Fitting a minibinder to phosphoribosylglycinamide formyltransferase

An isoleucine sits on a loop of phosphoribosylglycinamide formyltransferase, a greasy side chain right beside a charged lysine. That mix runs through our target site, which is made mostly of loops. The binder, an 89-residue miniprotein, meets it with its opening loop and its second and third helices.

Target sequence: MSKKIAVFASGNGFNFQVIAEQFPVEFVFSDHRDAYVLERAEKLGVTAHAFELKEFDNKVAYEEAIVTLLEKYDIDVVCLAGYMKIVGPTLLAAYEGRIINIHPAYLPEFPGAHGIDDAWEAGVDQSGVTIHWVDNGVDTGKVIKQVRVPRLADDTIDSFEARIHEAEYKLYPEVLESLGVEKK

Starting binder: MRRRVWKRKDLVSDDVDFQEAFIEYVRLLGEKFNLDPQLVRKFEGMARDIKNFDDAMDLALDFIWYFGLSDEYEDRFEEHLEEFQERQR

Each trial mutates the current lead, the best design so far, and is compared with it. All structures and binding changes here are computed predictions, and none has been confirmed by measurement. Mutations always belong to the binder.

Problem: Binder D62, on helix 3, forms a salt bridge with target K59, hydrogen-bonds to the backbone of I86 and rests against L53 and K85. Say we make D62S. Is the prediction a gain, a loss or no real change in binding?

Solution: A large loss, so the starting design stays. The variant has no reliable bound position. Serine is shorter and uncharged, and probably cannot tie K59 and the I86 backbone together.

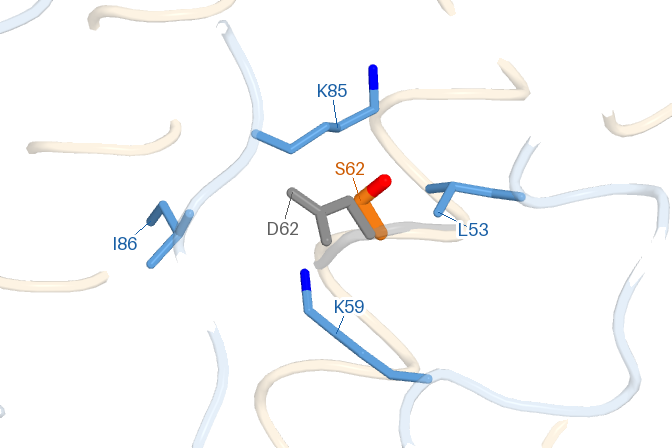
D62S is laid onto the earlier design's pose, with the old side chain gray, the new one orange and target L53, K59, K85 and I86 blue. Here and below, any dashes link polar atoms that lie close in one sampled model; some don't hold up in repeat predictions, and the text doesn't count them.

Problem: Binder M1, in the opening loop, lies against target F56. After M1R, is the binder predicted to bind more or less avidly?

Solution: More avidly, it seems, and this becomes the current lead. Arginine keeps F56 and also touches target E55. A positive charge may suit that acidic neighbor, though no salt bridge appears.

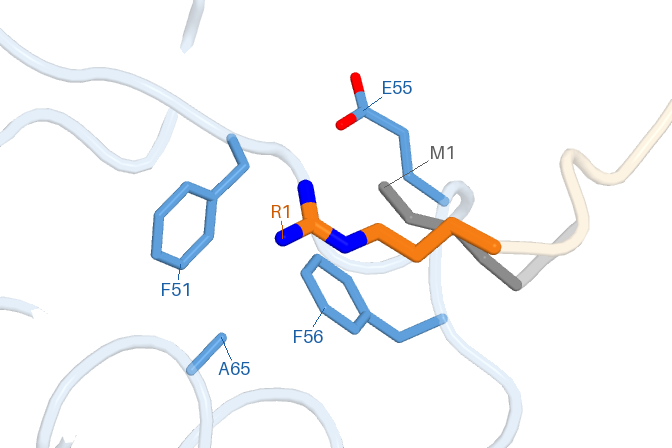
M1R is shown with target F51, E55, F56 and A65.

Problem: Binder R1 touches target E55 and F56, while D49, on helix 2, grazes target M84 and H114. Does R1M+D49E damage predicted binding?

Solution: It doesn't; binding looks stable, and the current lead stays. M1 touches only E55, and E49 settles against M84. The longer glutamate might offset the loss of arginine, but the pair cannot establish that.

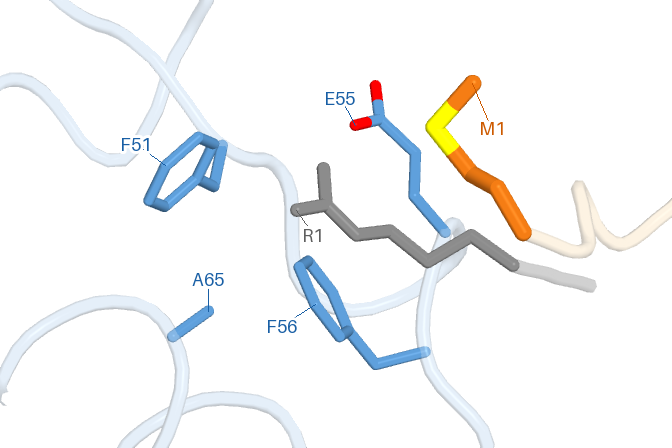
R1M is shown with target F51, E55, F56 and A65.

Problem: Binder D49 still only brushes target M84 and H114. Is the D49Y variant expected to keep, gain or lose binding?

Solution: Likely to keep it, and the mutation is not carried forward. Tyrosine leans on M84, while binder R4 loses its hydrogen bond to the backbone of target D57. The effects may cancel.

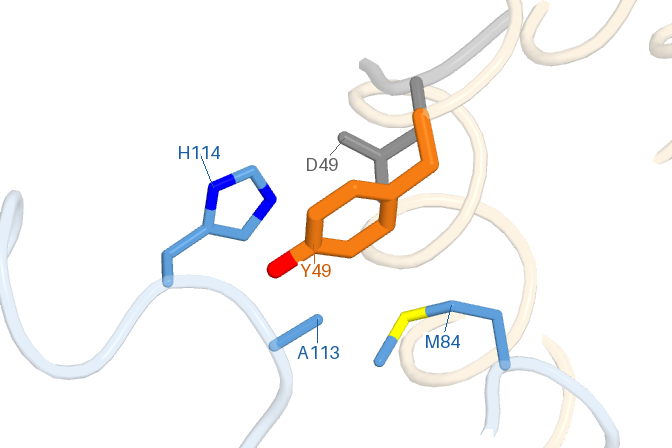
D49Y appears beside target M84, A113 and H114.

Problem: Binder R1 lies along target E55 and F56. D58, on helix 3, forms a salt bridge with target K85 near the like-charged D31. Say we introduce R1W+D58Y. Predicted gain, loss or no real change?

Solution: A large loss, and both are dropped. No dependable complex emerges. Trading charged side chains for bulky rings removes the K85 salt bridge and may crowd the interface, but neither mutation can be singled out.

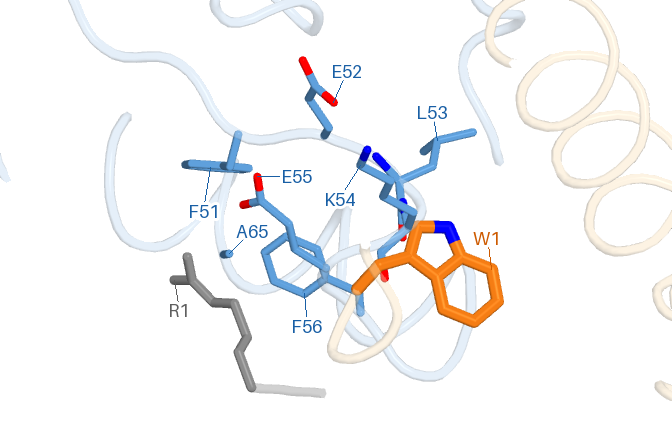
R1W is laid onto the earlier design's pose, among target residues including K54, E55 and F56.

Problem: Binder Q38, on helix 2, touches target V138, and D62 engages target L53, K59, K85 and I86. After Q38F+D62Y, does the modelled binder bind more or less avidly?

Solution: Far less avidly, by prediction, so the current lead stands. The variant cannot be placed with confidence. Given D62S, losing the aspartate is the natural suspect, although Q38F could contribute.

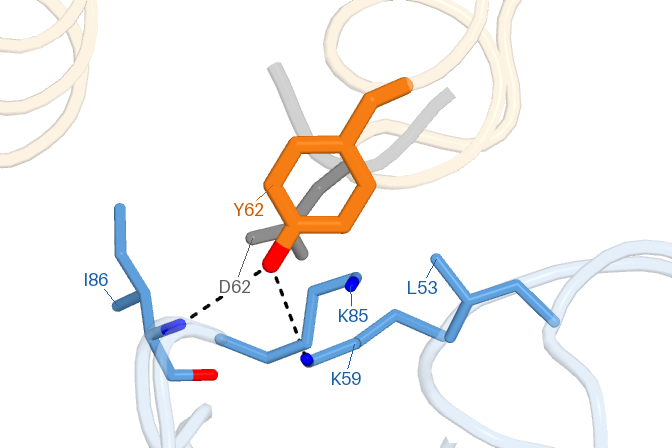
D62Y is shown with target L53, K59, K85 and I86.

Problem: Binder F43, on helix 2, presses against target I86. Does F43Y damage computed binding?

Solution: It doesn't; predicted binding improves, and Y43 joins the current lead. The ring still meets I86. Elsewhere, binder Y66 picks up target G88, and R1 lets go of target F56. The added hydroxyl may suit a partly exposed position, but the contacts offer no clear explanation.

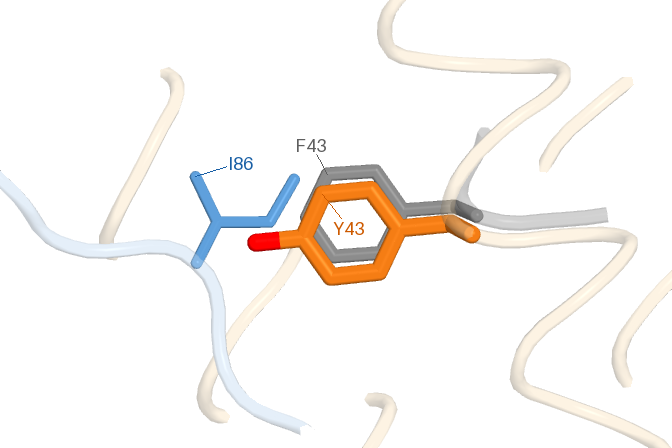
F43Y appears next to target I86.

Problem: Binder D14, in a loop, has no lasting contact with the target, while Y66, on helix 3, touches target K59, I86 and G88. Should we expect D14E+Y66L to keep, gain or lose binding?

Solution: A gain is predicted, and both mutations carry forward. L66 holds K59 and I86 without G88, E14 stays off the interface, and binder R1 gains contact with target E55 and F56. Leucine may fit more neatly beside I86, though its effect is not isolated.

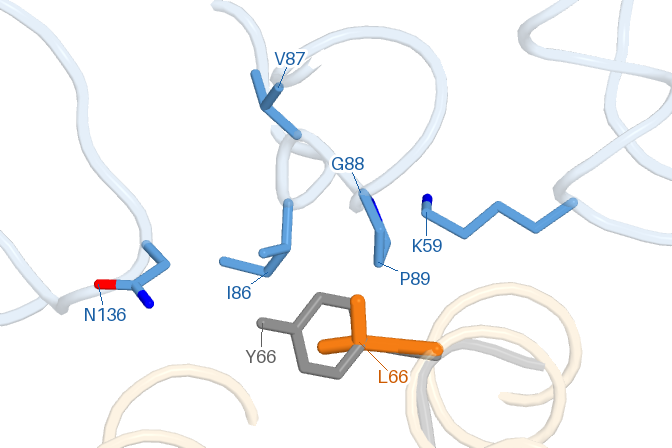
Y66L is shown among target residues including K59, I86, G88 and P89.

Problem: Binder L59, on helix 3, only skims target M84 and K85. Say we engineer in L59W. Gain, loss or no real change in predicted binding?

Solution: Loss, so leucine stays. Tryptophan does press on M84 and K85, and helix 2 gains hydrogen bonds to target V138 and H114 and contact with A113. But binder M46 leaves target I86, D62 loses its bond to that residue's backbone, and K42 leaves target G112. The big ring plausibly shifts the binder, giving up better contacts than it adds.

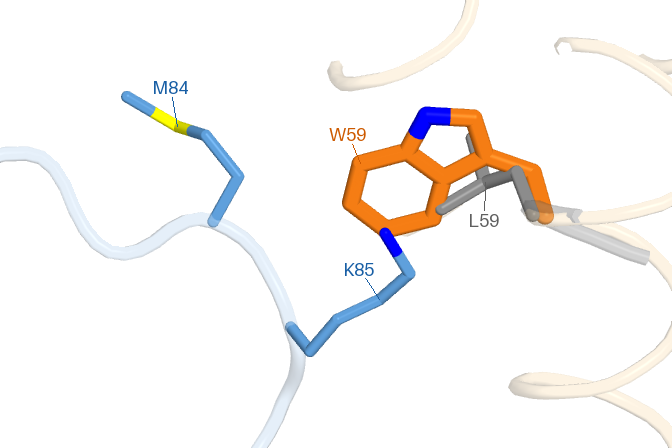
L59W appears beside target M84 and K85.

Problem: Binder R1 touches target E55 and F56, and L61, on helix 3, nestles against target L53 and K54. After R1M+L61E, is binding expected to be more or less avid?

Solution: Much less avid, it seems, with no convincing bound arrangement, and the pair is discarded. R1M is tolerated alongside D49E, so suspicion falls on L61E, which would put a charge against the greasy L53.

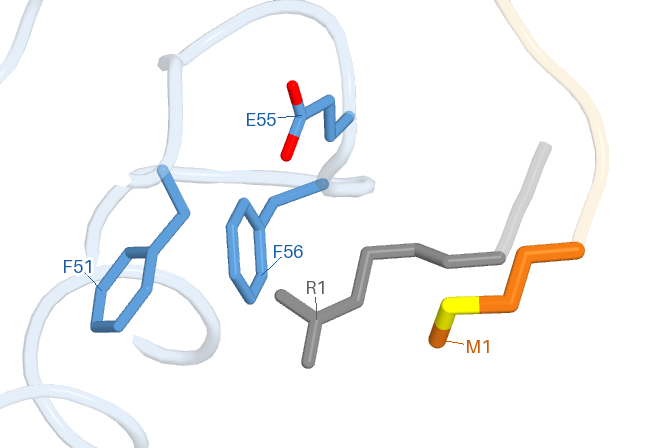
R1M is laid onto the earlier design's pose, beside target F51, E55 and F56.

Problem: Binder D49 just reaches target M84, and E74, on helix 4, makes no consistent target contact. Does D49Y+E74I harm modelled binding?

Solution: It doesn't; predicted binding improves, and the pair enters the current lead. Y49 rests on M84 and I74 remains off the interface, while binder R1 and R4 lose contacts with target F56. D49Y alone is neutral on an earlier lead, so E74I or the changed background may matter. The contacts do not explain the gain.

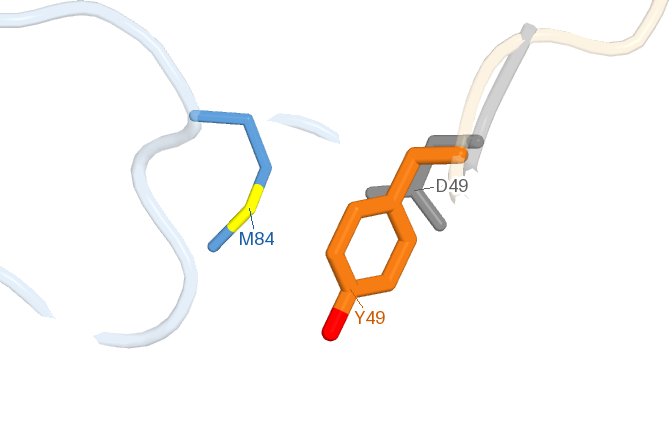
D49Y is shown with target M84.

Problem: Binder D62 links target K59 to the I86 backbone, and L66 lies against the same residues. Is D62S+L66R expected to keep, gain or lose binding?

Solution: Likely to lose a great deal, by prediction, and neither mutation is kept. The binder finds no trustworthy placement. D62S alone does similar harm, and arginine might add repulsion from K59.

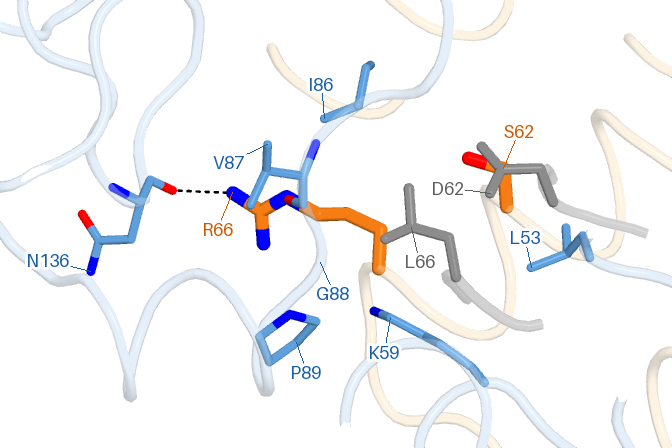
L66R and D62S are shown among target residues including L53, K59, I86 and G88.

Problem: Binder Q38 now makes only glancing contact with target V138. Say we make Q38F alone. Computed gain, loss or no real change?

Solution: No real change, so Q38 remains. Phenylalanine hardly reaches V138 either, suggesting a position at the rim. This strengthens the case against D62Y in the earlier pair.

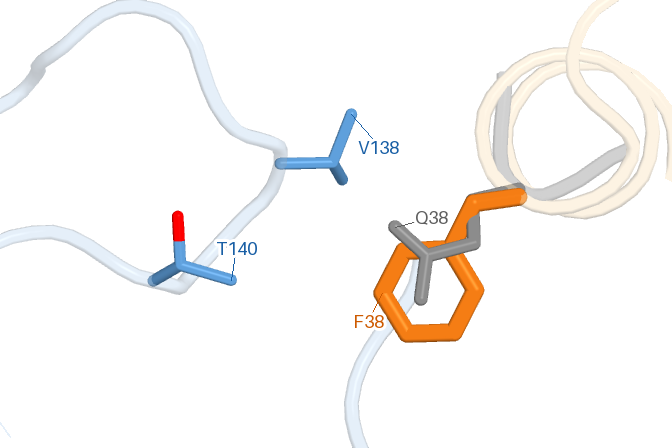
Q38F appears with target V138 and T140.

Problem: Binder D58 pairs with target K85, close to the target's acidic D31. After D58E, is the binder predicted to bind more or less avidly?

Solution: Less avidly, it seems, and aspartate stays. Glutamate, still near D31, keeps the salt bridge, leans on K85 and hydrogen-bonds to target H32. Binder Q38 and R48 also gain contacts with target V138 and A113, respectively. None of this explains a loss, though the longer side chain may be strained or feel D31 more strongly.

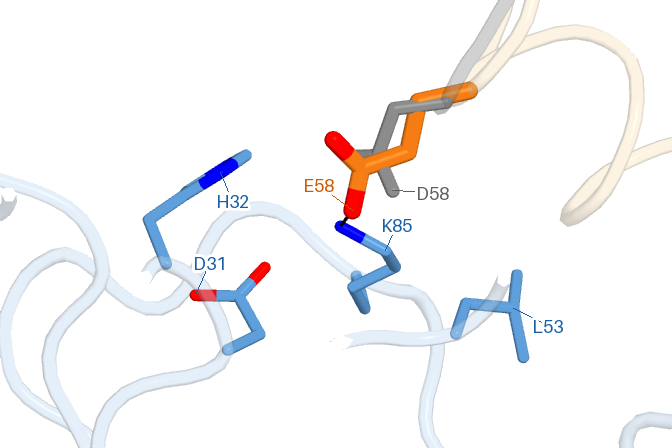
D58E is shown with target D31, H32, L53 and K85.

Problem: Binder I23, on helix 1, has no regular contact with the target, while M46, on helix 2, sits against target M84 and I86. Does I23V+M46L damage predicted binding?

Solution: It doesn't; binding looks stable, and the current lead is unchanged. V23 stays out of contact, and L46 keeps both partners while adding target A113. Leucine appears able to do methionine's hydrophobic job.

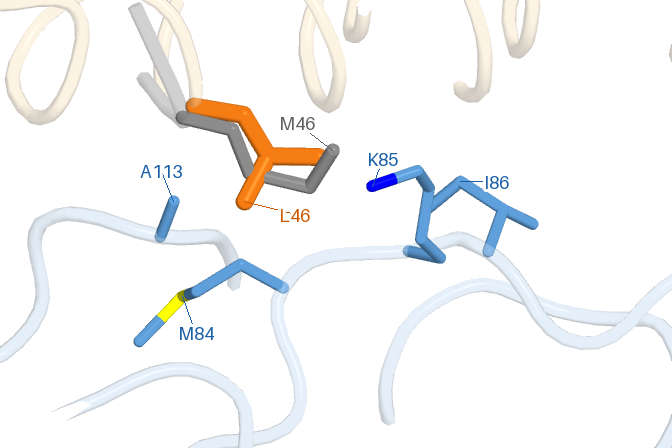
M46L is shown with target M84, K85, I86 and A113.

Problem: Binder G45, on helix 2, brushes target A113 and H114, and L61 rests on target L53 and K54. Would G45Q+L61Y be expected to keep, gain or lose binding?

Solution: A heavy loss is expected, and both are set aside. Yet Q45 meets target G112 and A113 and makes a backbone hydrogen bond to H114, Y61 keeps its partners, and binder M46 gains target K85. The contacts leave the loss unexplained; extra bulk at either position may be hard to accommodate.

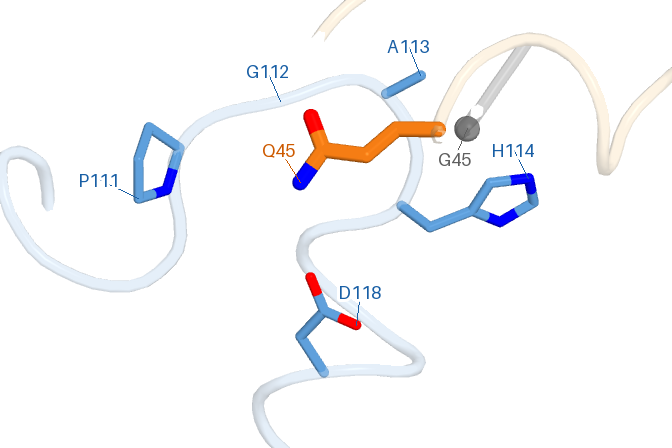
G45Q appears among target residues including G112, A113 and H114.

Problem: Binder M46 touches target M84 and I86, while E86, on the binder's helix 4, has no stable target partner. Say we introduce M46L+E86R. Predicted gain, loss or no real change?

Solution: No real change, and neither is adopted. L46 keeps the same neighbors and R86 stays off the interface. Again, this patch seems to accept either hydrophobic side chain.

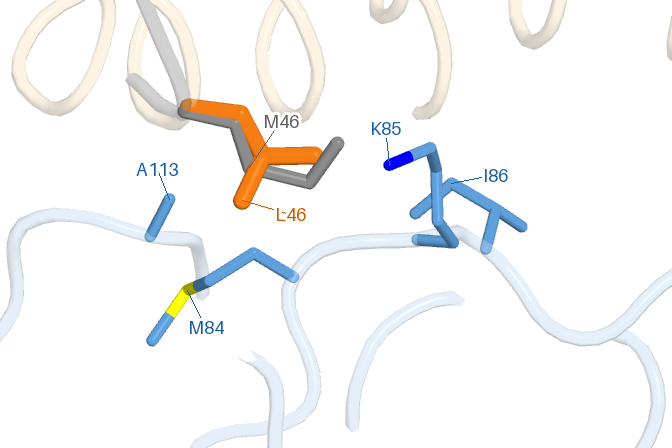
M46L appears beside target M84, K85, I86 and A113.

Problem: Binder R48, on helix 2, forms a salt bridge with target D117. After R48H, is modelled binding more or less avid?

Solution: Apparently neither; predicted binding looks unchanged, and R48 stays. Histidine gives up the bridge and only grazes target H114, while binder R2 loses its bridge to target D57. These pairs may be exposed to water, where salt bridges often contribute little.

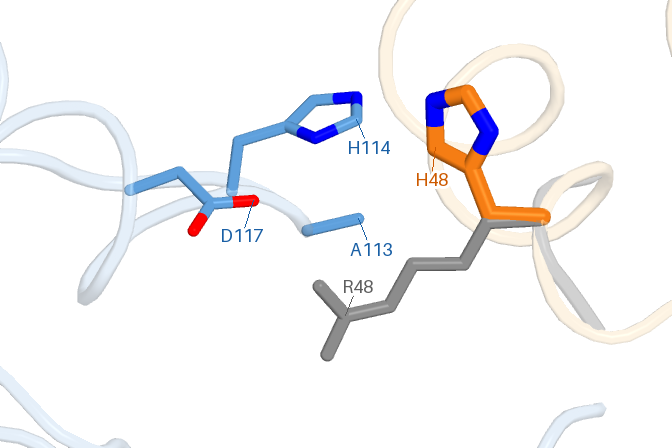
R48H is shown with target A113, H114 and D117.

The best design overall carries M1R+D14E+F43Y+D49Y+Y66L+E74I. It is predicted to bind far better than the start, and its interface is modelled with confidence.

Final binder: RRRRVWKRKDLVSEDVDFQEAFIEYVRLLGEKFNLDPQLVRKYEGMARYIKNFDDAMDLALDFIWLFGLSDEYIDRFEEHLEEFQERQR

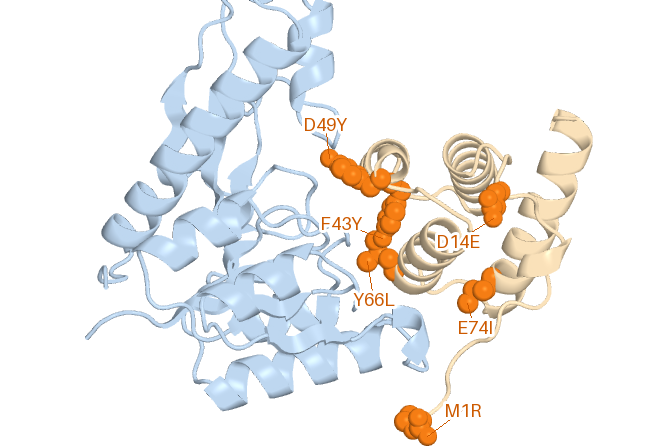
The whole final complex shows the target in pale blue and the binder in pale orange, with side chains that differ from the start as orange spheres.

So what does this target want? The predictions favor short acidic side chains on helix 3: binder D62 for target K59 and the I86 backbone, and D58 for target K85. Every variant lacking D62 fares far worse, and even glutamate is a step down at 58.

Around these charges, they favor hydrophobic packing. Binder Y43, M46 and L66 gather on target I86, with leucine tolerated at 46, and Y49 rests on target M84. Binder L61 and W65 cover the stretch from target L53 to K59, although W65 is untested. Binder R2, R3, K42 and R48 pair with target D57, E55, D139 and D117, respectively, but the R2 and R48 bridges look dispensable. Arginine is also favored at binder position 1, near target E55.

The predictions argue against tryptophan at binder position 59 and, less certainly because those mutations come in pairs, against a charge or ring at 61 and added bulk at 45. Above all, they favor preserving the fit around target K59, K85 and I86 over collecting extra contacts.